# Editing a minibinder against a VOC domain-containing protein

The target is a VOC domain-containing protein.

Target sequence: MDVLSSRVLLRTADPVRSQAFYRDVLGLAVYREFGPPEHPGVVFFLGNGLLEVSGGGSTPPRGLALWVQVRDLAAEVARLAEAGVPVVEEPRRQPWGLLEAVLADPDGVQLVLVEVPADHPLRRDQR

Starting minibinder: MTFKEYREKYDPTLAIYEDKKGEKVYMFQDDDGRFVVFDEDGELIAVLNMRQAQRFVKKNQRIPR

All structures and changes in binding described here are computed predictions, not measurements.

Variant 1. The binder takes Y to M at position 17, R to H at 51 and Q to F at 54. Predicted affinity is far lower, so the starting design remains the current lead. Binder Y17 had hydrogen-bonded to the backbone of target V30 and Y31, which methionine's side chain cannot do, and binder Q54 had rested on target F45. No reliable pose emerges to show which edit matters.

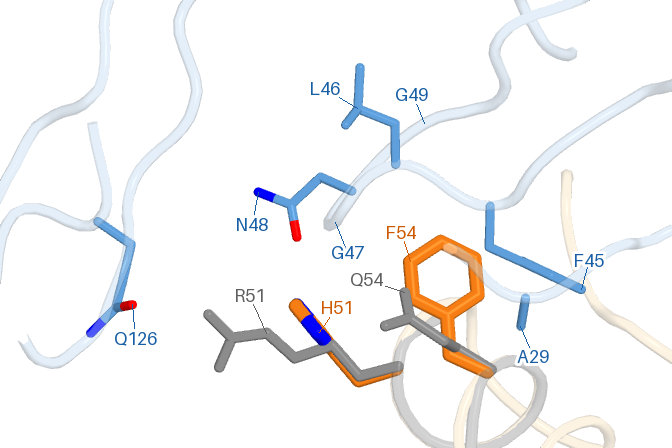
Q to F at 54 and R to H at 51, overlaid on the earlier pose near target F45 and G47, with old side chains gray, new ones orange and target residues blue. The close-ups each come from a single predicted structure, whose polar contacts are dashed; the text follows the consensus of the predictions, so the two can differ.

Variant 2. With M to L at position 27, F to Y at 28 and K to R at 58, the design is predicted to bind more weakly. Binder M27 had leaned on target Y31, and binder K58 on target A29. The swaps are conservative, but the new pose is too uncertain to explain the loss.

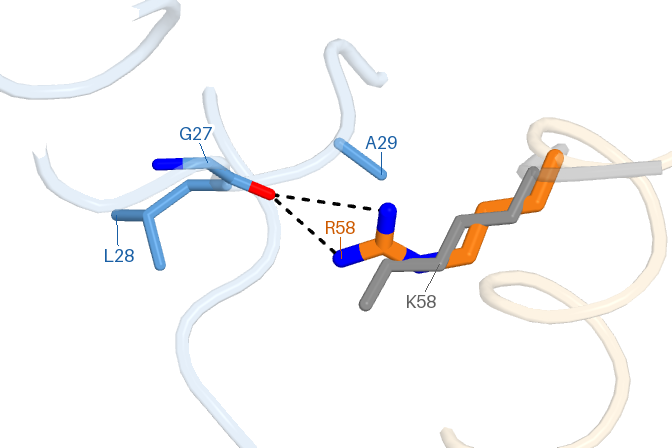
K to R at 58, beside target G27, L28 and A29.

Variant 3. The edits are D to G at position 11, K to E at 59 and R to L at 62. The modelled interaction gets stronger, making this the current lead. None of the new residues holds a steady contact, and loop position 62 lets go of target V30. Elsewhere, binder T13 trades its hydrogen bond to target R32 for a backbone bond to target Y31. Binder L14 and Q54 gain hydrogen bonds to target R32 and G47, while binder Q29 loses one to target Y31. The benefit may therefore come from a subtle reseating.

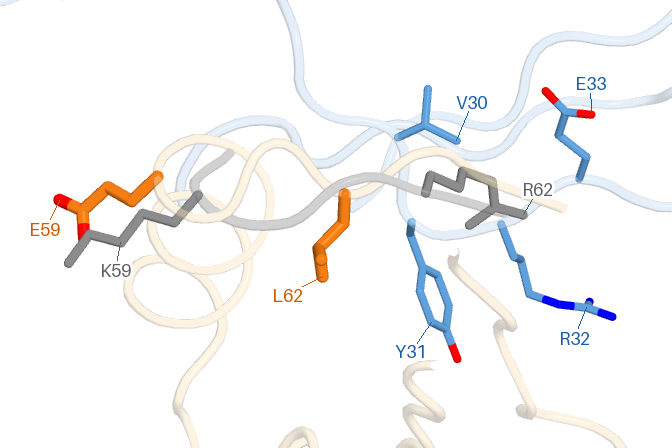
R to L at 62 and K to E at 59, with target V30 through E33.

Variant 4. P to G at position 12 leaves predicted affinity about level. Proline in this first helix had only grazed target R32. Glycine forms a backbone hydrogen bond with it, but added flexibility may offset that gain. The edit is not kept.

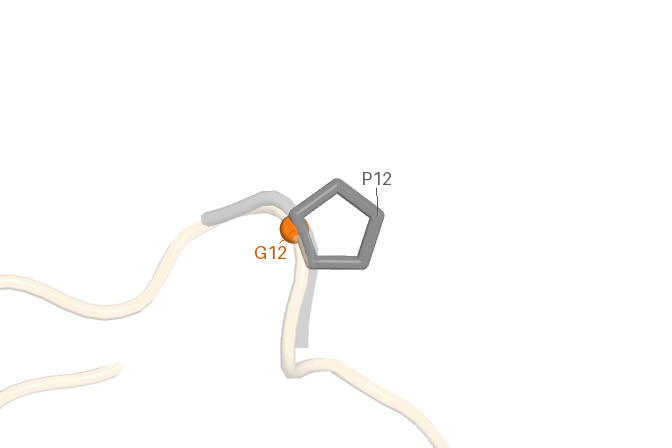
P to G at 12, with no target residue close enough to draw.

Variant 5. K to Y at position 58 lowers predicted affinity. From the binder's second helix, lysine had lain against target A29 and hydrogen-bonded to the backbone of target G27. Tyrosine loses the bond and hardly reaches A29, suggesting that a long, flexible donor fits better than a ring.

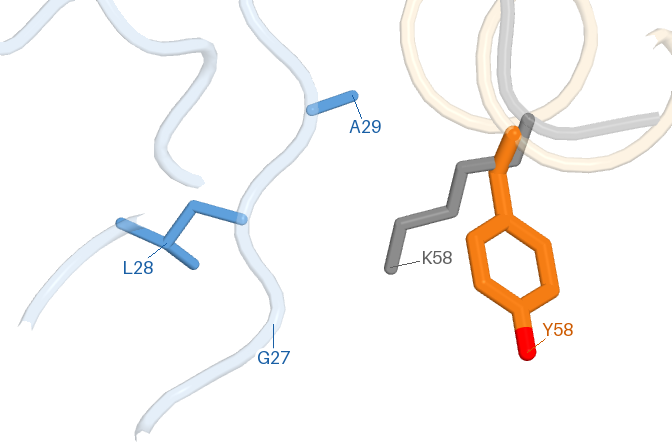
K to Y at 58, near target G27 and A29.

Variant 6. The second helix takes M to Y at position 50, A to Y at 53 and K to W at 58. The modelled interaction gets much weaker. Binder M50 had nestled against target F45, N48, G49 and L50, and binder A53 also met F45. Large rings plausibly crowd this face, though there is no dependable pose to confirm it.

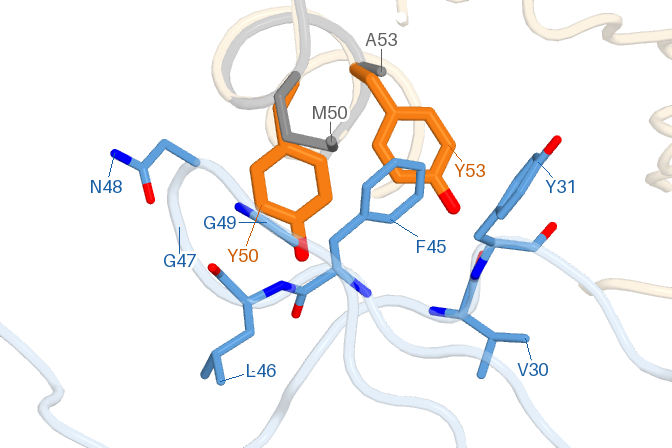
M to Y at 50 and A to Y at 53, overlaid on the earlier pose near target Y31 and F45.

Variant 7. The same helix takes M to P at position 50, A to R at 53 and K to W at 58. Predicted affinity hardly moves, and the current lead stays. The binder docks differently: its W58 covers target Y31, F45, N48, G49 and L50, its P50 has no lasting contact, and its R53 sits near the like-charged target R71. Tryptophan seems to take over methionine's patch, so this says little about what the original pose tolerates.

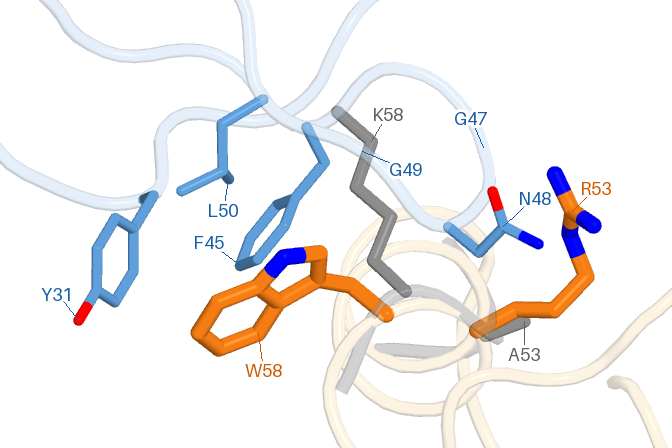
K to W at 58 and A to R at 53 near target Y31, F45 and L50, with the old binder overlaid on the new pose.

Variant 8. Combining A to L at position 15, D to S at 32 and K to S at 58 gives lower predicted affinity. On the first strand, leucine reaches target R32 as well as Y31, but binder T13 and L14 lose their backbone hydrogen bonds to the target. Serine also lacks lysine's bond to target G27. Either crowding at 15 or shortening at 58 could be responsible.

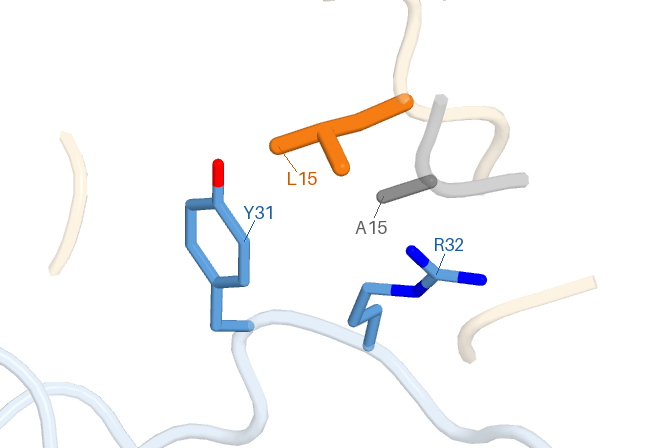
A to L at 15, beside target Y31 and R32.

Variant 9. This one has P to E at position 12, Q to E at 29 and R to N at 55. It is predicted to bind more tightly and becomes the current lead. Binder E29, on the second strand, now brushes target R7, while binder E12 stays near target R32 and N55 makes no regular contact. A more negative binder may suit these arginines, but no single edit can be credited.

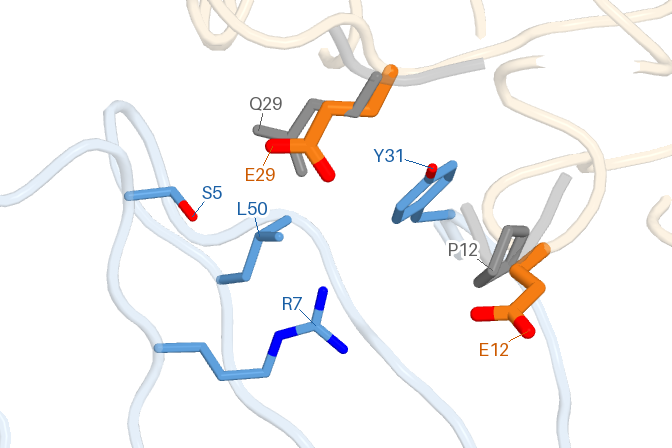
Q to E at 29 and P to E at 12, with target S5, R7, Y31 and L50.

Variant 10. After L to K at position 14, E to K at 29 and D to H at 31, predicted affinity is far lower. All three sites touch the target only lightly before and after, though position 29 loses touch with target R7. Adding positive charge near target R7 and R32 is a likelier cause than lost packing.

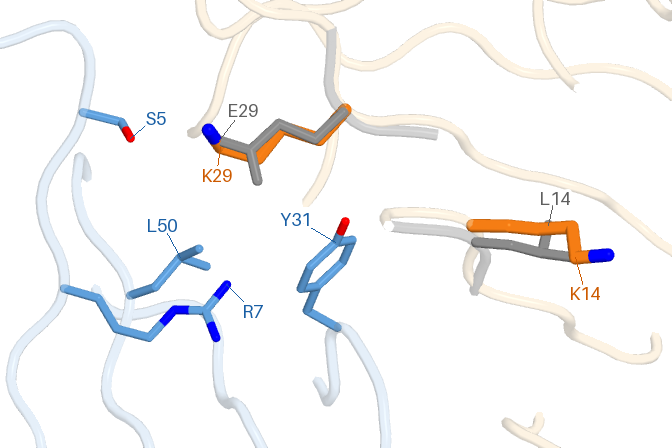
E to K at 29 and L to K at 14, with target R7 and Y31.

Variant 11. The edits are D to L at position 31, F to L at 35 and V to I at 57, and the modelled interaction weakens. Binder L35, on the third strand, still meets target Y31 and F45. Binder I57 gains contact with F45, while its neighbor K58 stops packing against target A29. Leucine may fit the two target rings less well than phenylalanine, or isoleucine may nudge the helix.

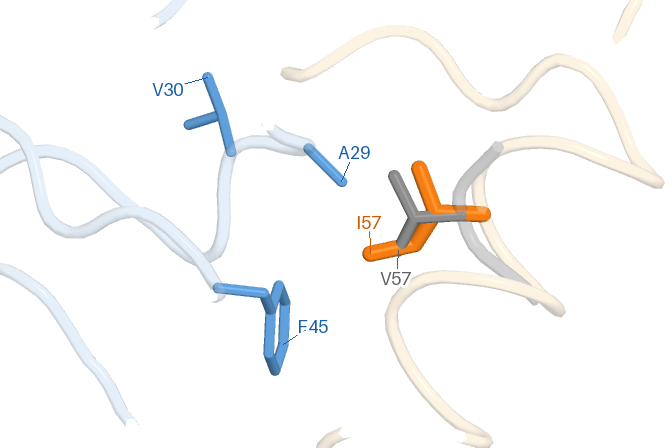
V to I at 57, near target A29, V30 and F45.

Variant 12. With only A to L at position 53, the design is predicted to bind far more weakly. Alanine had sat against target F45, and leucine reaches target Y31 too. However, binder T13 loses its backbone bond to Y31, binder A15 its packing on Y31, and binder Y17 its bond to target V30. The extra bulk appears to pry the neighboring interface out of place.

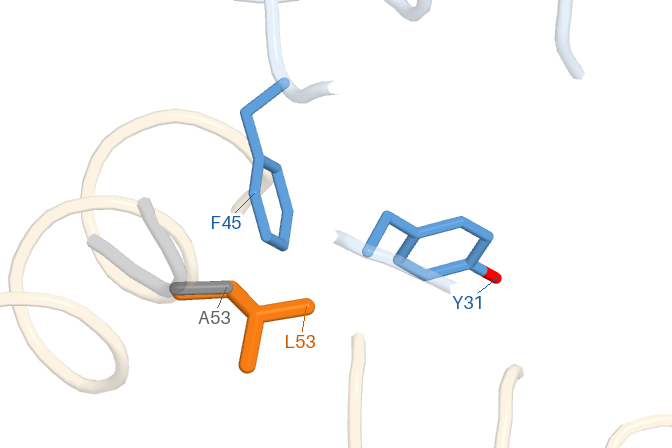
A to L at 53, beside target Y31 and F45.

Variant 13. A to P at position 15 joins E to K at 29 and A to R at 53. Predicted affinity drops sharply. The alanines had rested on target Y31 and F45, respectively, and the glutamate lay near target R7. With no trustworthy pose, a proline-distorted strand, charge repulsion and crowding all remain possible causes.

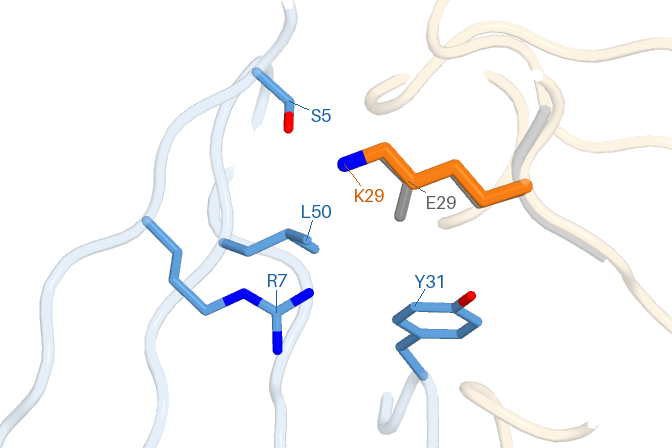
E to K at 29, overlaid on the earlier pose near target R7 and Y31.

Variant 14. M to V at position 50 strengthens the modelled interaction, and this becomes the current lead. Valine keeps methionine's contacts with target F45, N48, G49 and L50. Binder Y17 now also packs against target Y31, binder E29 makes a backbone hydrogen bond to Y31, and binder F35 reaches target L50. The compact hydrophobic side chain probably lets the binder's sheet settle closer.

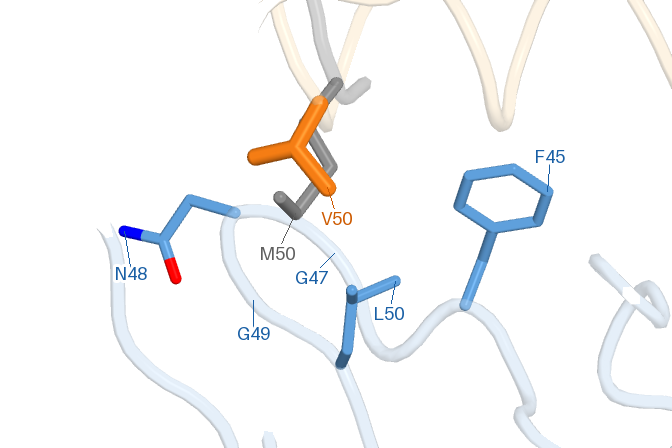
M to V at 50, near target F45 and G47 through L50.

Variant 15. With G to K at position 42, L to P at 44 and N to S at 49, predicted affinity is essentially unchanged. These loop positions do not consistently engage the target before or after, and the edits are dropped.

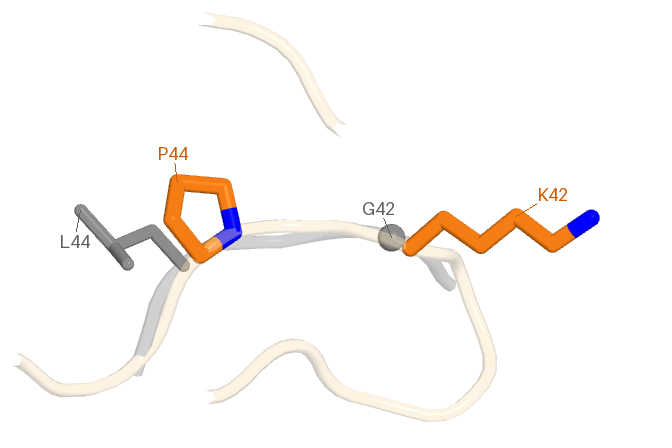
G to K at 42 and L to P at 44, with no target residue near enough to show.

Variant 16. D to N at position 39 makes little difference to predicted binding and is not kept. Neither side chain holds a contact from this loop, which may be why losing the charge matters so little.

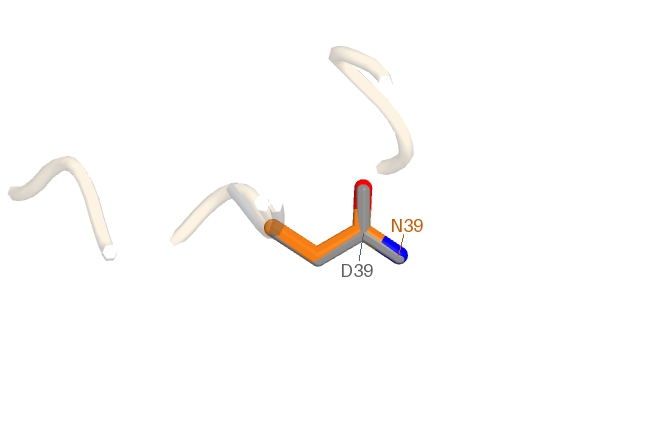
D to N at 39, with no target residue in drawing range.

Variant 17. D to E at position 32 leaves the modelled interaction much as it was. Both acidic side chains merely skim target L4 from a loop, and the current lead stands.

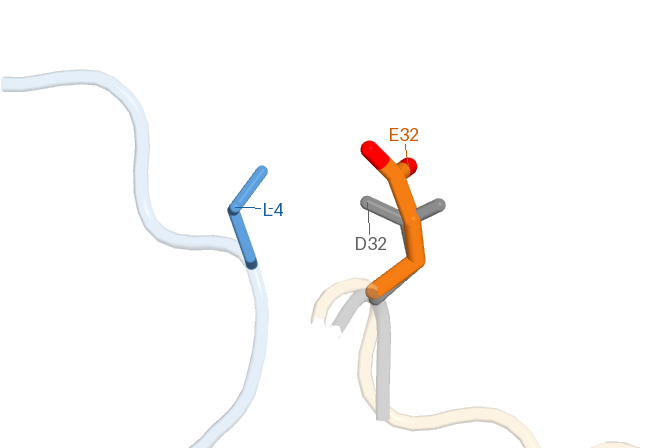
D to E at 32, beside target L4.

Variant 18. After P to I at position 64, predicted affinity is about the same, so proline stays. Both residues lie against target V30, which seems to accept either nonpolar partner.

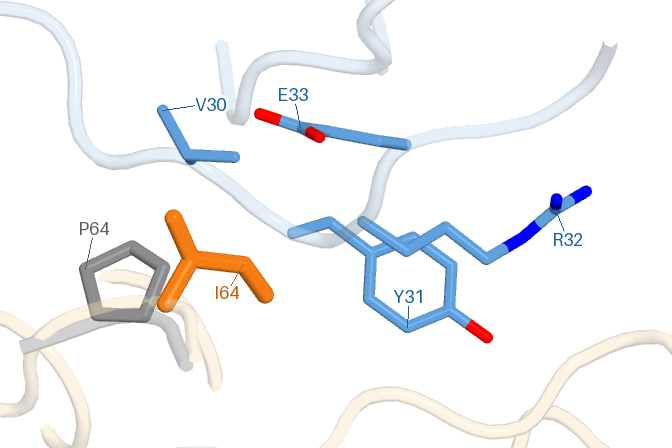
P to I at 64, with target V30 through E33.

The best design overall is variant 14, predicted to bind far more tightly than the start, with a confidently modelled interface. Its edited residues are G11, E12, E29, V50, N55, E59 and L62.

Final sequence: MTFKEYREKYGETLAIYEDKKGEKVYMFEDDDGRFVVFDEDGELIAVLNVRQAQNFVKENQLIPR

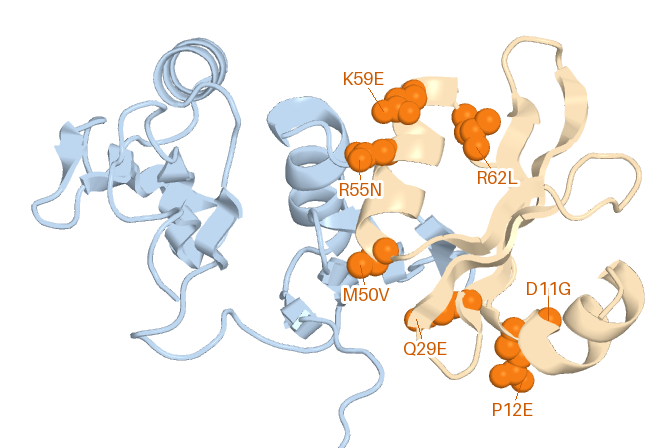
The final complex, with the target pale blue, the binder pale orange and side chains that differ from the start as orange spheres.

The predictions favor a binder that fits closely around two aromatic residues on the target's strands, Y31 and F45. Binder A15, Y17 and M27 pack around Y31, the aromatic binder F35 spans both rings, and binder V50, A53 and Q54 cover F45. Single edits give the clearest preferences: a compact hydrophobic residue at 50, a small one at 53, and a long, flexible donor such as lysine at 58.

Polar contacts frame this core. Binder T13, Y17, Q54 and K58 supply hydrogen bonds, and the acidic E29 forms a salt bridge with target R7 in the final model, although support for negative charge comes only from combined edits. In this pose, the predictions argue against bulk on the helix face over target F45 and, less directly, against replacing binder A15 or placing positive charge near target R7 and R32.